The target, a galectin from ray-finned fish (Actinopterygii): MTSNVLIQNMAFKPGQVMKIKGTVAEETCSFAFNLGKDSQEYSLHFNPRFNEHGDSQTIVCNSMSDGVWGEEHRDSEFPFELGKETKVYITYQNDAFEIKLTNDHVVKFPNRYGNQTLNHLAVDGGFKMISFKVL

The starting design, a 63-residue minibinder: MLRAVVKDLDGKEHIVEMSYDDKTGVLEIDDKALNKIKNLKKATITYRTKSGRDIILTFTFDN

Here is the predicted structure of the unmutated complex.
């Protein structure tokens, strides 16, 4: 049984670090963390793709407001494995999000929507969340 | 220890326990309890922080 998770009212603010621990599904095309003000505005869409939309083992990051996606950022460093536990640290900064992976690689994505409080995290796709923490 | 009451599609209530580490603020989800509820499509859990903020977690199950 796989569950998708929505977290609301978490009050994630600039200067804080979010830690997400979970297990990648044994069979999945991708998973995503959608972090934003609400369901209509994602300051960070973090989307590791195992095999989806023509991408193989590629991390795609973007932002979205009112259904309009911004410019994609792509990273070929891919420390995720099907069926394995992983950890992701997201640091929310004034100018960027820094996403630290288990191999100590950091994905950097610009903060396009300002320093607002982010209350919304949706975890989609083949990721079963084990724990969630704001540091 | 936190308690959530979830209602399945037959209207039956289930108690799900979660662990919370007061020192670190880490909330761990006991998904084994959630996985035992066969008619559950959605569960909403409210966690109140020490500062009084209610964090809402919604799980959607793929049956």
């Amino acid at each position: 049984m796989t569950s998708n998770v929505l977290i609301q009212n978490m009050a994630f603010k600039p200067g804080q670090v979010m830690k997400i621990k979970g297990t990648v599904a044994e069979e999945t095309c991708s998973f995503a963390f959608n972090l934003g003000k609400d369901s209509q505005e994602y300051s960070l869409h973090f989307n590791p793709r195992f095999n989806e939309h023509g991408d193989s083992q590629t991390i795609v990051c973007n932002s979205m407001s009112d259904g309009v996606w911004g410019e994609e950022h792509r990273d070929s460093e891919f420390p995720f494995e099907l069926g394995k536990e992983t950890k992701v640290y997201i640091t929310y900064q004034n100018d960027a999000f820094e996403i630290k992976l288990t191999n100590d690689h950091v994905v950097k994505f610009p903060n396009r929507y300002g320093n607002q409080t982010l209350n919304h995290l949706a975890v989609d796709g083949g990721f079963k969340m084990i724990s969630f923490k704001v540091l | 220890m936190l308690r959530a009451v979830v209602k399945d599609l037959d209207g039956k209530e289930h108690i799900v326990e979660m662990s919370y580490d007061d020192k670190t603020g880490v909330l761990e989800i006991d998904d084994k309890a959630l996985n035992k509820i066969k008619n559950l499509k959605k569960a909403t859990i409210t966690y109140r922080t020490k500062s009084g903020r209610d964090i809402i977690l919604t799980f959607t199950f793929d049956n």

The site lay along two stretches of target strand, N4 to Q8 and K128 to V134, and the adjoining loops. The binder's fifth strand paired with the first stretch, its I56, T58 and T60 making backbone hydrogen bonds with target Q8, L6 and N4. At the second, binder V26, E28 and D31 rested against target K133, S131 and K128, with D31 also forming a salt bridge. All structures and binding effects here were computed, and none was measured.

Round 1 changed the binder's I to F at position 55 and I to E at position 56. I55 had rested against target M10, and I56 had paired with target Q8. Predicted affinity went down. The variant could not be placed reliably, so any clash from the ring or cost of the charge remained conjecture.

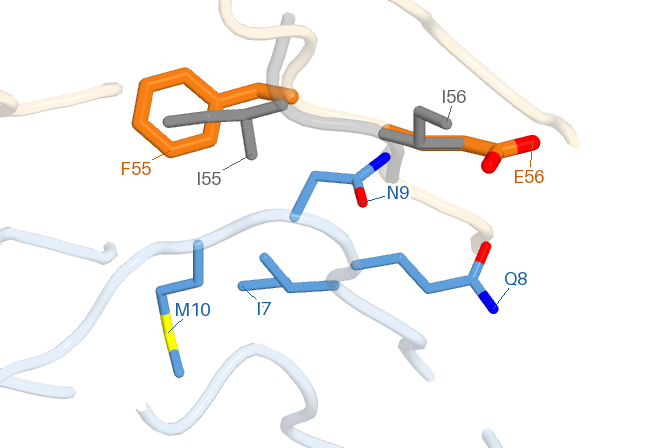
I55F and I56E near target I7, Q8, N9 and M10, with old side chains gray, new ones orange and target residues blue. Each close-up shows one of several predicted models, with close polar atoms joined by dashes; the text goes by what most predictions agree on, which may be fewer bonds.

Round 2 tried D to S at position 54, whose backbone had bonded to target N9, and L to Q at position 57, which had packed against target I7. With these included, the binder was expected to underperform the working design, still the starting sequence. No dependable pose emerged, though a polar amide was plausibly a poor partner for isoleucine.

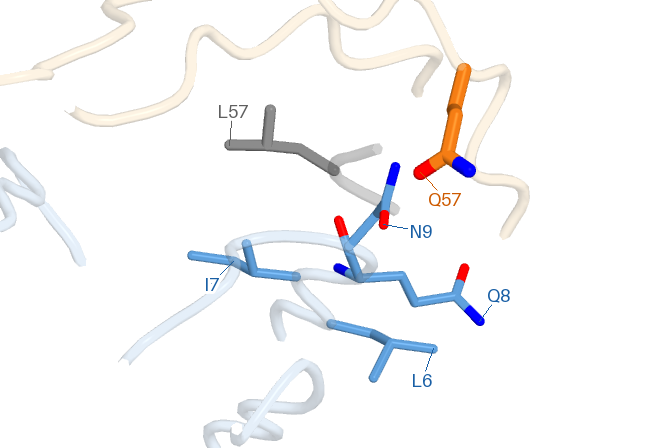
L57Q laid onto the earlier pose, beside target L6, I7, Q8 and N9.

Round 3 combined D to Q at position 54, F to S at position 59 and T to Q at position 60. D54 and T60 had hydrogen-bonded to target N9 and N4, while F59 had covered target S3 and V5. The model suggested that the set hindered recognition. Its geometry was uncertain, but serine may have left target V5 poorly covered.

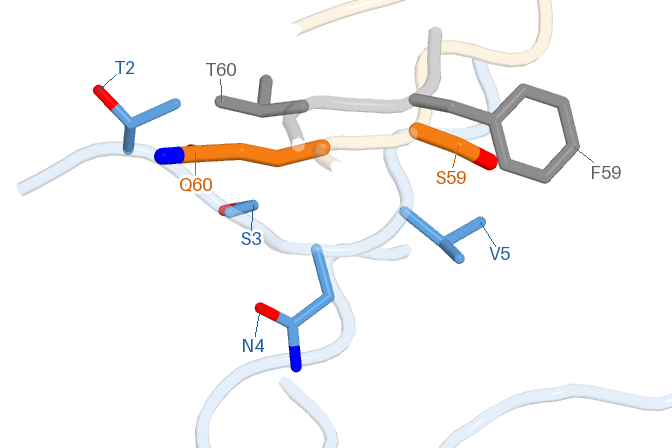
F59S and T60Q with target T2, S3, N4 and V5.

Round 4 made L to A at position 34, a helix residue that had grazed target M1, and T to S at position 60, the partner of target N4. Computed affinity fell. There were no trustworthy new contacts to read. Serine favors strands less than threonine does, and alanine may have given the helix less support.

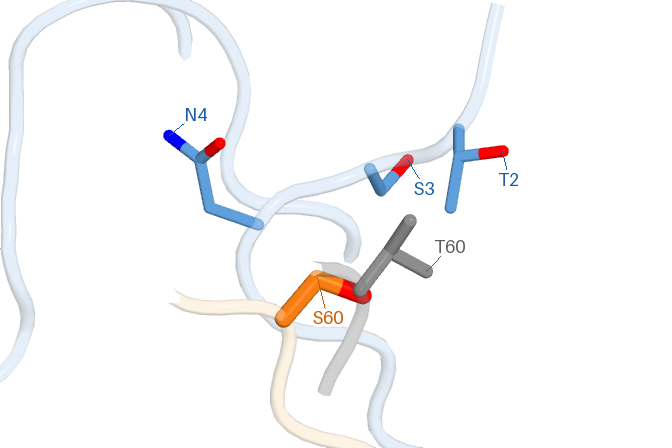
T60S beside target T2, S3 and N4.

Round 5 brought I to F at position 37, L to A at position 57 and F to A at position 61. I37 had brushed target M1, L57 had met target I7, and F61 had lain against target M1 and S3. This binder was predicted to trail the working design. Its placement was unresolved, although the two alanines presumably removed useful nonpolar surface.

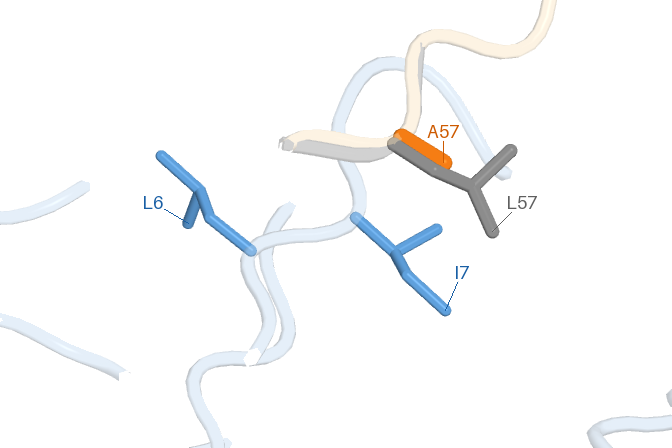
L57A next to target L6 and I7.

Round 6 changed I to W at position 56 and T to I at position 58, which had paired with target Q8 and L6. Modelling pointed to poorer recognition, without a reliable complex to explain it. The original bonds ran through the backbone, so larger side chains had no obvious way to strengthen them.

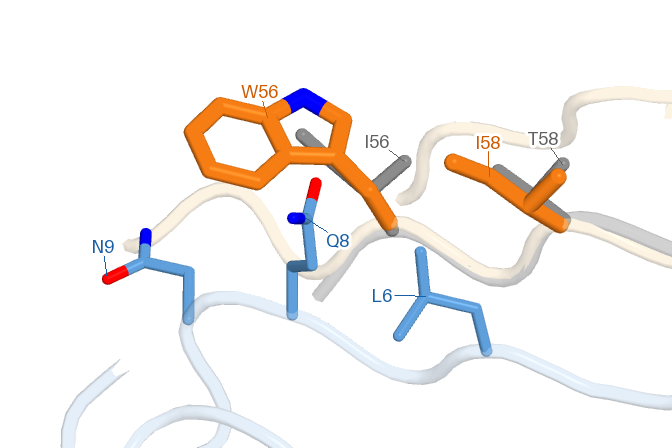
I56W and T58I with target L6, Q8 and N9.

Round 7 tested L to M at position 27, R to Q at position 53 and T to S at position 60. L27 had lightly touched target S131 and F132, R53 had leaned on target A11, and T60 had paired with target N4. Predicted affinity dropped, and the binding mode was unclear. Serine at 60 had now appeared in two losing variants, but never alone.

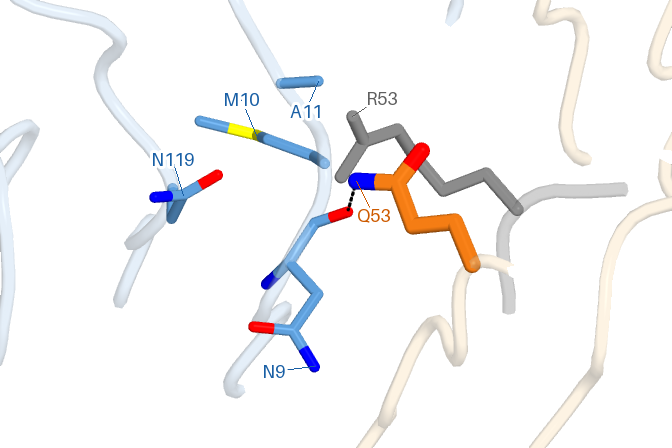
R53Q near target N9, M10, A11 and N119.

Round 8 made V to I at position 26, I to V at position 29 and L to R at position 57. V26 had contacted target K133, I29 had skimmed target M129 and I130, and L57 had sat against target I7. The variant was expected to bind less well than the working design. No firm pose was available, but a charge facing target I7 seemed a likely liability.

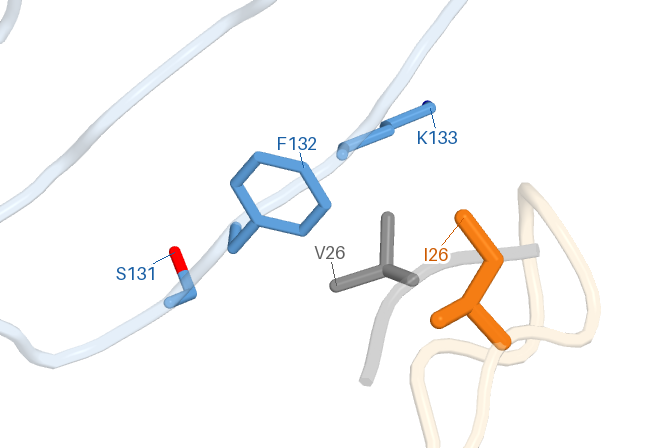
V26I laid onto the earlier pose, by target S131, F132 and K133.

Round 9 introduced I to P at position 56, which had paired with target Q8, and D to Y at position 62, which had just reached target T2. The model suggested impaired recognition and settled on no clear arrangement. Proline lacks the backbone NH used in strand pairing, which offered a plausible cause.

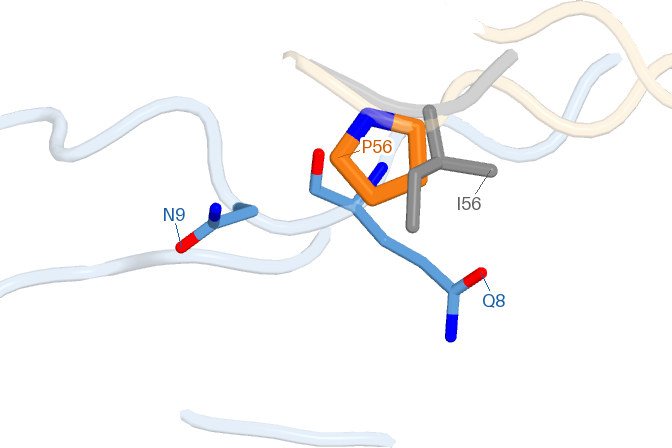
I56P laid onto the earlier pose, opposite target Q8 and N9.

Round 10 changed D to E at position 22 and K to R at position 38, two loop residues that had made no consistent target contact. Predicted affinity went up, and this became the working design. E22 still made no lasting contact, and R38 only grazed target K128 and M129, but the binder shifted. Its L27 now packed against target F132 and paired with the backbone of target V134, and its T24 backbone bonded to target Q16. Binder V26, E28 and D31 lost their earlier packing. The benefit probably came from the new seating, though the contacts did not reveal how either edit caused it.

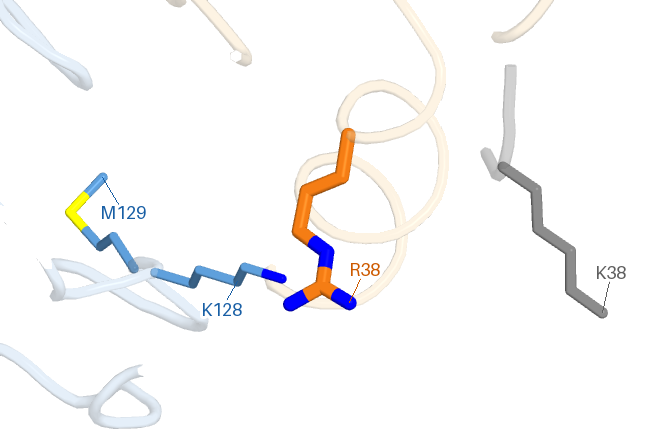
K38R near target K128 and M129, with the old binder laid onto the new pose.

Round 11 tried T to R at position 24, whose backbone had bonded to target Q16, and R to K at position 38, which had brushed target K128 and M129. With this pair, the binder was predicted to fall short of the working design. R24 sat near target K133, K38 had no stable contact, and the pose moved again. Binder V26 and I29 gained contacts, but L27 let go of target F132 and V134. Charge repulsion and the reversion could each have contributed.

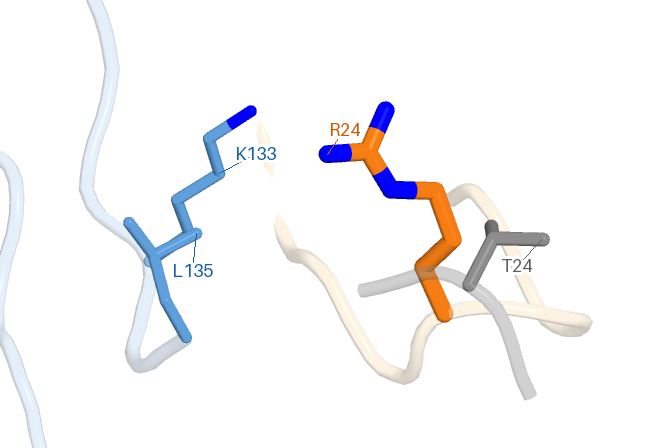
T24R near target K133 and L135, with the old binder laid onto the new pose.

Round 12 made E to Q at position 28 and D to Q at position 31. E28 had lightly touched target F132 and K133, and D31 had grazed target I130. Modelled recognition suffered badly, and the variant had no credible pose. Removing two acids near the target's lysines might have mattered when no new packing compensated.

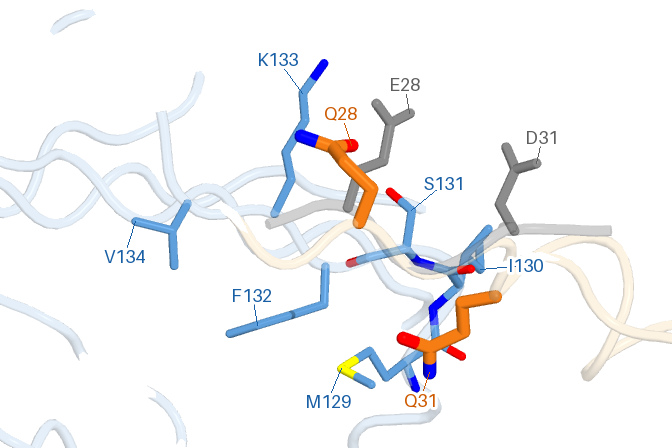
E28Q and D31Q laid onto the earlier pose, along target M129 to V134.

Round 13 combined L to A at position 27, L to F at position 34 and R to A at position 38. L27 had held target F132 and V134, L34 had skimmed target M129 to S131, and R38 had brushed target K128 and M129. Computed affinity fell steeply. With the complex unresolved, shrinking the leucine at 27 was a natural suspect, but the other edits could not be cleared.

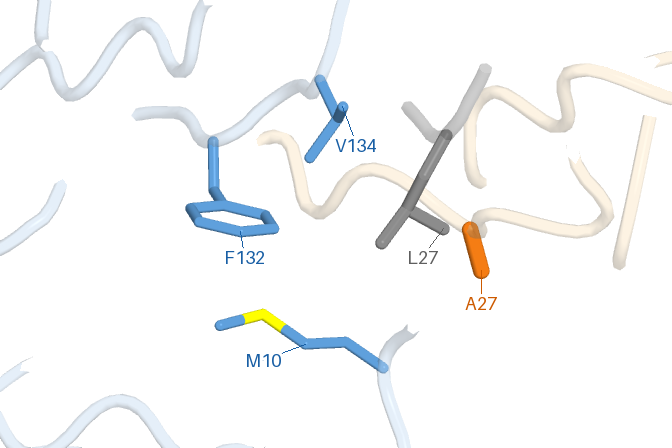
L27A laid onto the earlier pose, among target M10, F132 and V134.

Round 14 changed E to D at position 28 and D to I at position 31. The old residues had made only glancing contact, E28 with target F132 and K133, and D31 with target I130. This binder was expected to outbind the working design by a wide margin, and it took over. D28 packed against target K133, while I31 lay against target M129 and I130 and made a backbone hydrogen bond with the latter. Binder K32 also packed and paired with target I130. Binder I29 reached target I7 as L57 left it, and the bond from binder T24 to target Q16 disappeared. Isoleucine, being nonpolar and strand-favoring, probably suited this hydrophobic stretch better than aspartate or glutamine, though neither edit was tested alone.

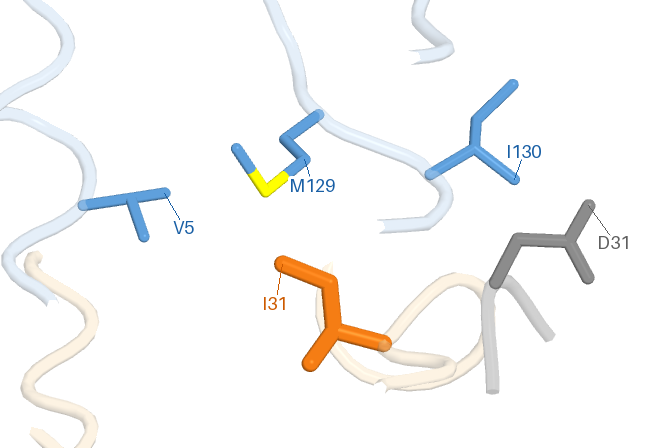
D31I with target V5, M129 and I130, the old binder laid onto the new pose.

Round 15 made E to D at position 17, D to L at position 30 and F to R at position 59. E17 had made no regular contact, D30 had grazed target I130 and S131, and F59 had packed against target V5. The model suggested enhanced recognition, and all three edits were carried forward. D17 stayed out of the interface, L30 kept the same light contacts, R59 only brushed target N4 and V5, and binder L57 returned to target I7. These contacts explained little, although leucine may have steadied the third strand.

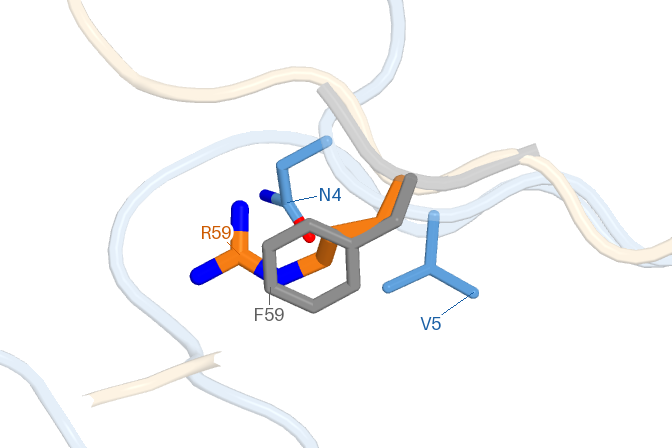
F59R beside target N4 and V5.

Round 16 tested D to Y at position 28, which had rested on target K133, and L to W at position 30, which had skimmed target I130 and S131. Predicted affinity stayed about the same, so the working design was kept. Both rings made their predecessors' contacts, while binder V26 gained target L135 and binder L57 lost target I7. Extra bulk apparently found nothing more to grip.

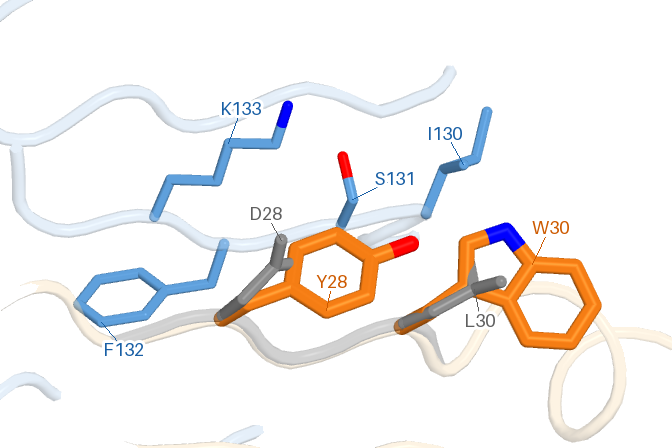
D28Y and L30W along target I130, S131, F132 and K133.

Round 17 changed G to E at position 25, whose backbone had by then bonded to target Q16, and R to D at position 59, which had lightly touched target N4 and V5. With both included, the binder was predicted to lag far behind the working design. D59 hydrogen-bonded to target S3 and N4 and packed on target V5, and binder R53, F61 and D62 gained contacts too. However, E25 lost touch with the target, and binder L27 came away from target M10 and V134. Gains around the fifth strand apparently could not repay losses on the third.

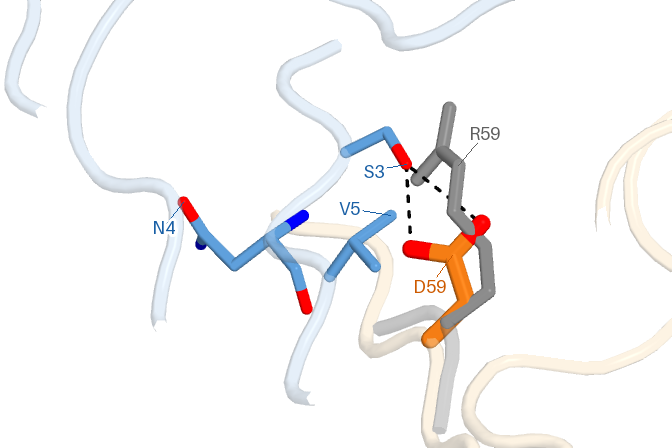
R59D with target S3, N4 and V5.

Round 18 brought I to G at position 29, L to F at position 30 and I to V at position 55. I29 had packed and paired with target F132, L30 had grazed target I130 and S131, and I55 had brushed target Q8 and N9. Modelling indicated much poorer recognition. G29 and F30 held no steady contacts, and V55 stayed peripheral. A few contacts formed elsewhere, but binder G25 lost its bond to target Q16, and binder L27 lost target M10 and its bond to target V134. Flexible glycine may have loosened the whole third strand.

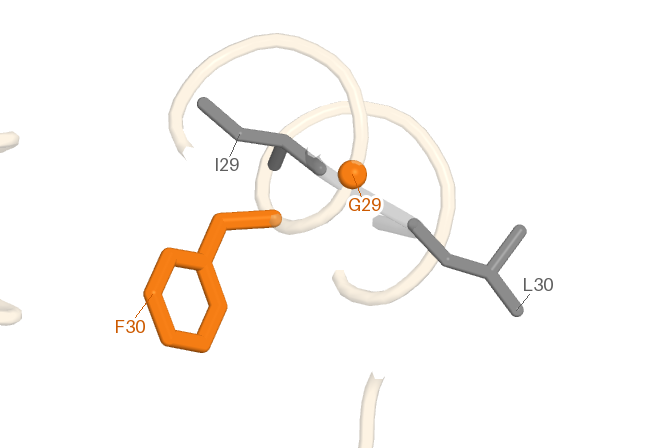
I29G and L30F, with the old binder laid onto the new pose and no target residue close enough to draw.

Round 19 made D to N at position 28, K to E at position 32 and I to M at position 56. These had engaged target K133, I130 and Q8, respectively. Computed affinity was essentially unchanged, and the edits were not kept. N28 only grazed target F132 and K133, and binder L27 and L57 lost their packing on target M10 and I7. E32 and M56 preserved the backbone bonds, which probably explained the tolerance.

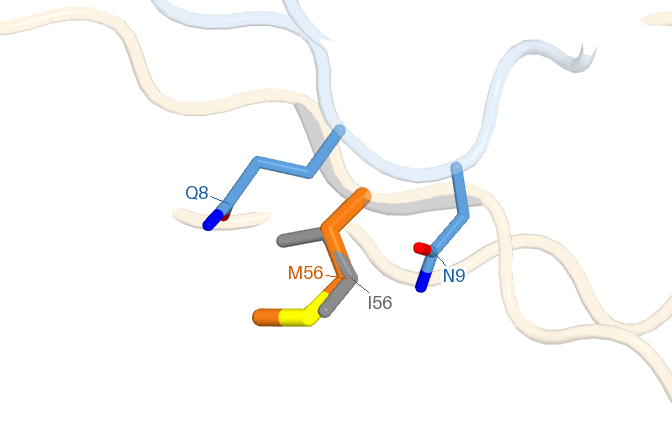
I56M opposite target Q8 and N9.

The best design overall came from round 15 and was predicted to bind far better than the start. It carried D17, E22, D28, L30, I31, R38 and R59: MLRAVVKDLDGKEHIVDMSYDEKTGVLDILIKALNKIRNLKKATITYRTKSGRDIILTRTFDN

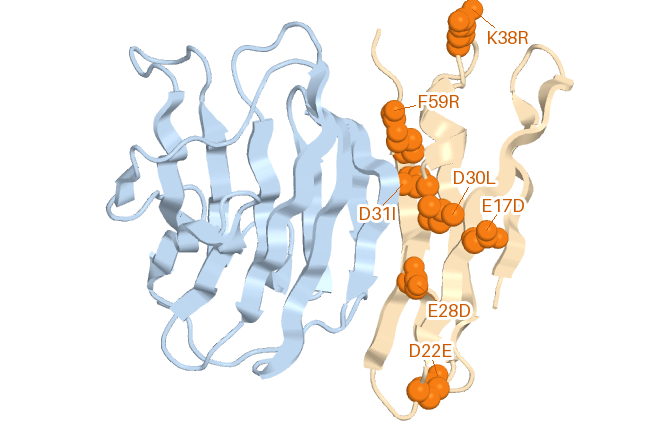
The whole final complex, with the target pale blue, the binder pale orange and side chains that differ from the start as orange spheres.

The predictions favored a binder that paired its backbone with both target stretches. Binder positions 27, 29 and 31 bonded to target V134, F132 and I130, and did best with leucine or isoleucine, which together covered those residues and target M10 and M129. Binder K32 added a bond to target I130, and glycine at 25 reached target Q16. On the other stretch, binder positions 56, 58 and 60 paired with target Q8, L6 and N4. The preference there was for isoleucine or methionine at 56, threonine at 58 and 60, and leucine at 57 facing target I7.

Binder positions 28, 30 and 32 accepted varied side chains in the later designs, and 59 did not need a ring. E22 and R38 were favored as a pair despite little direct contact. Since edits always came in groups, the warnings remained inferences: the predictions went against shrinking 27 or 29, glutamate at 25, a positive charge at 24 near target K133, proline in the pairing strand, and small or polar residues at 57.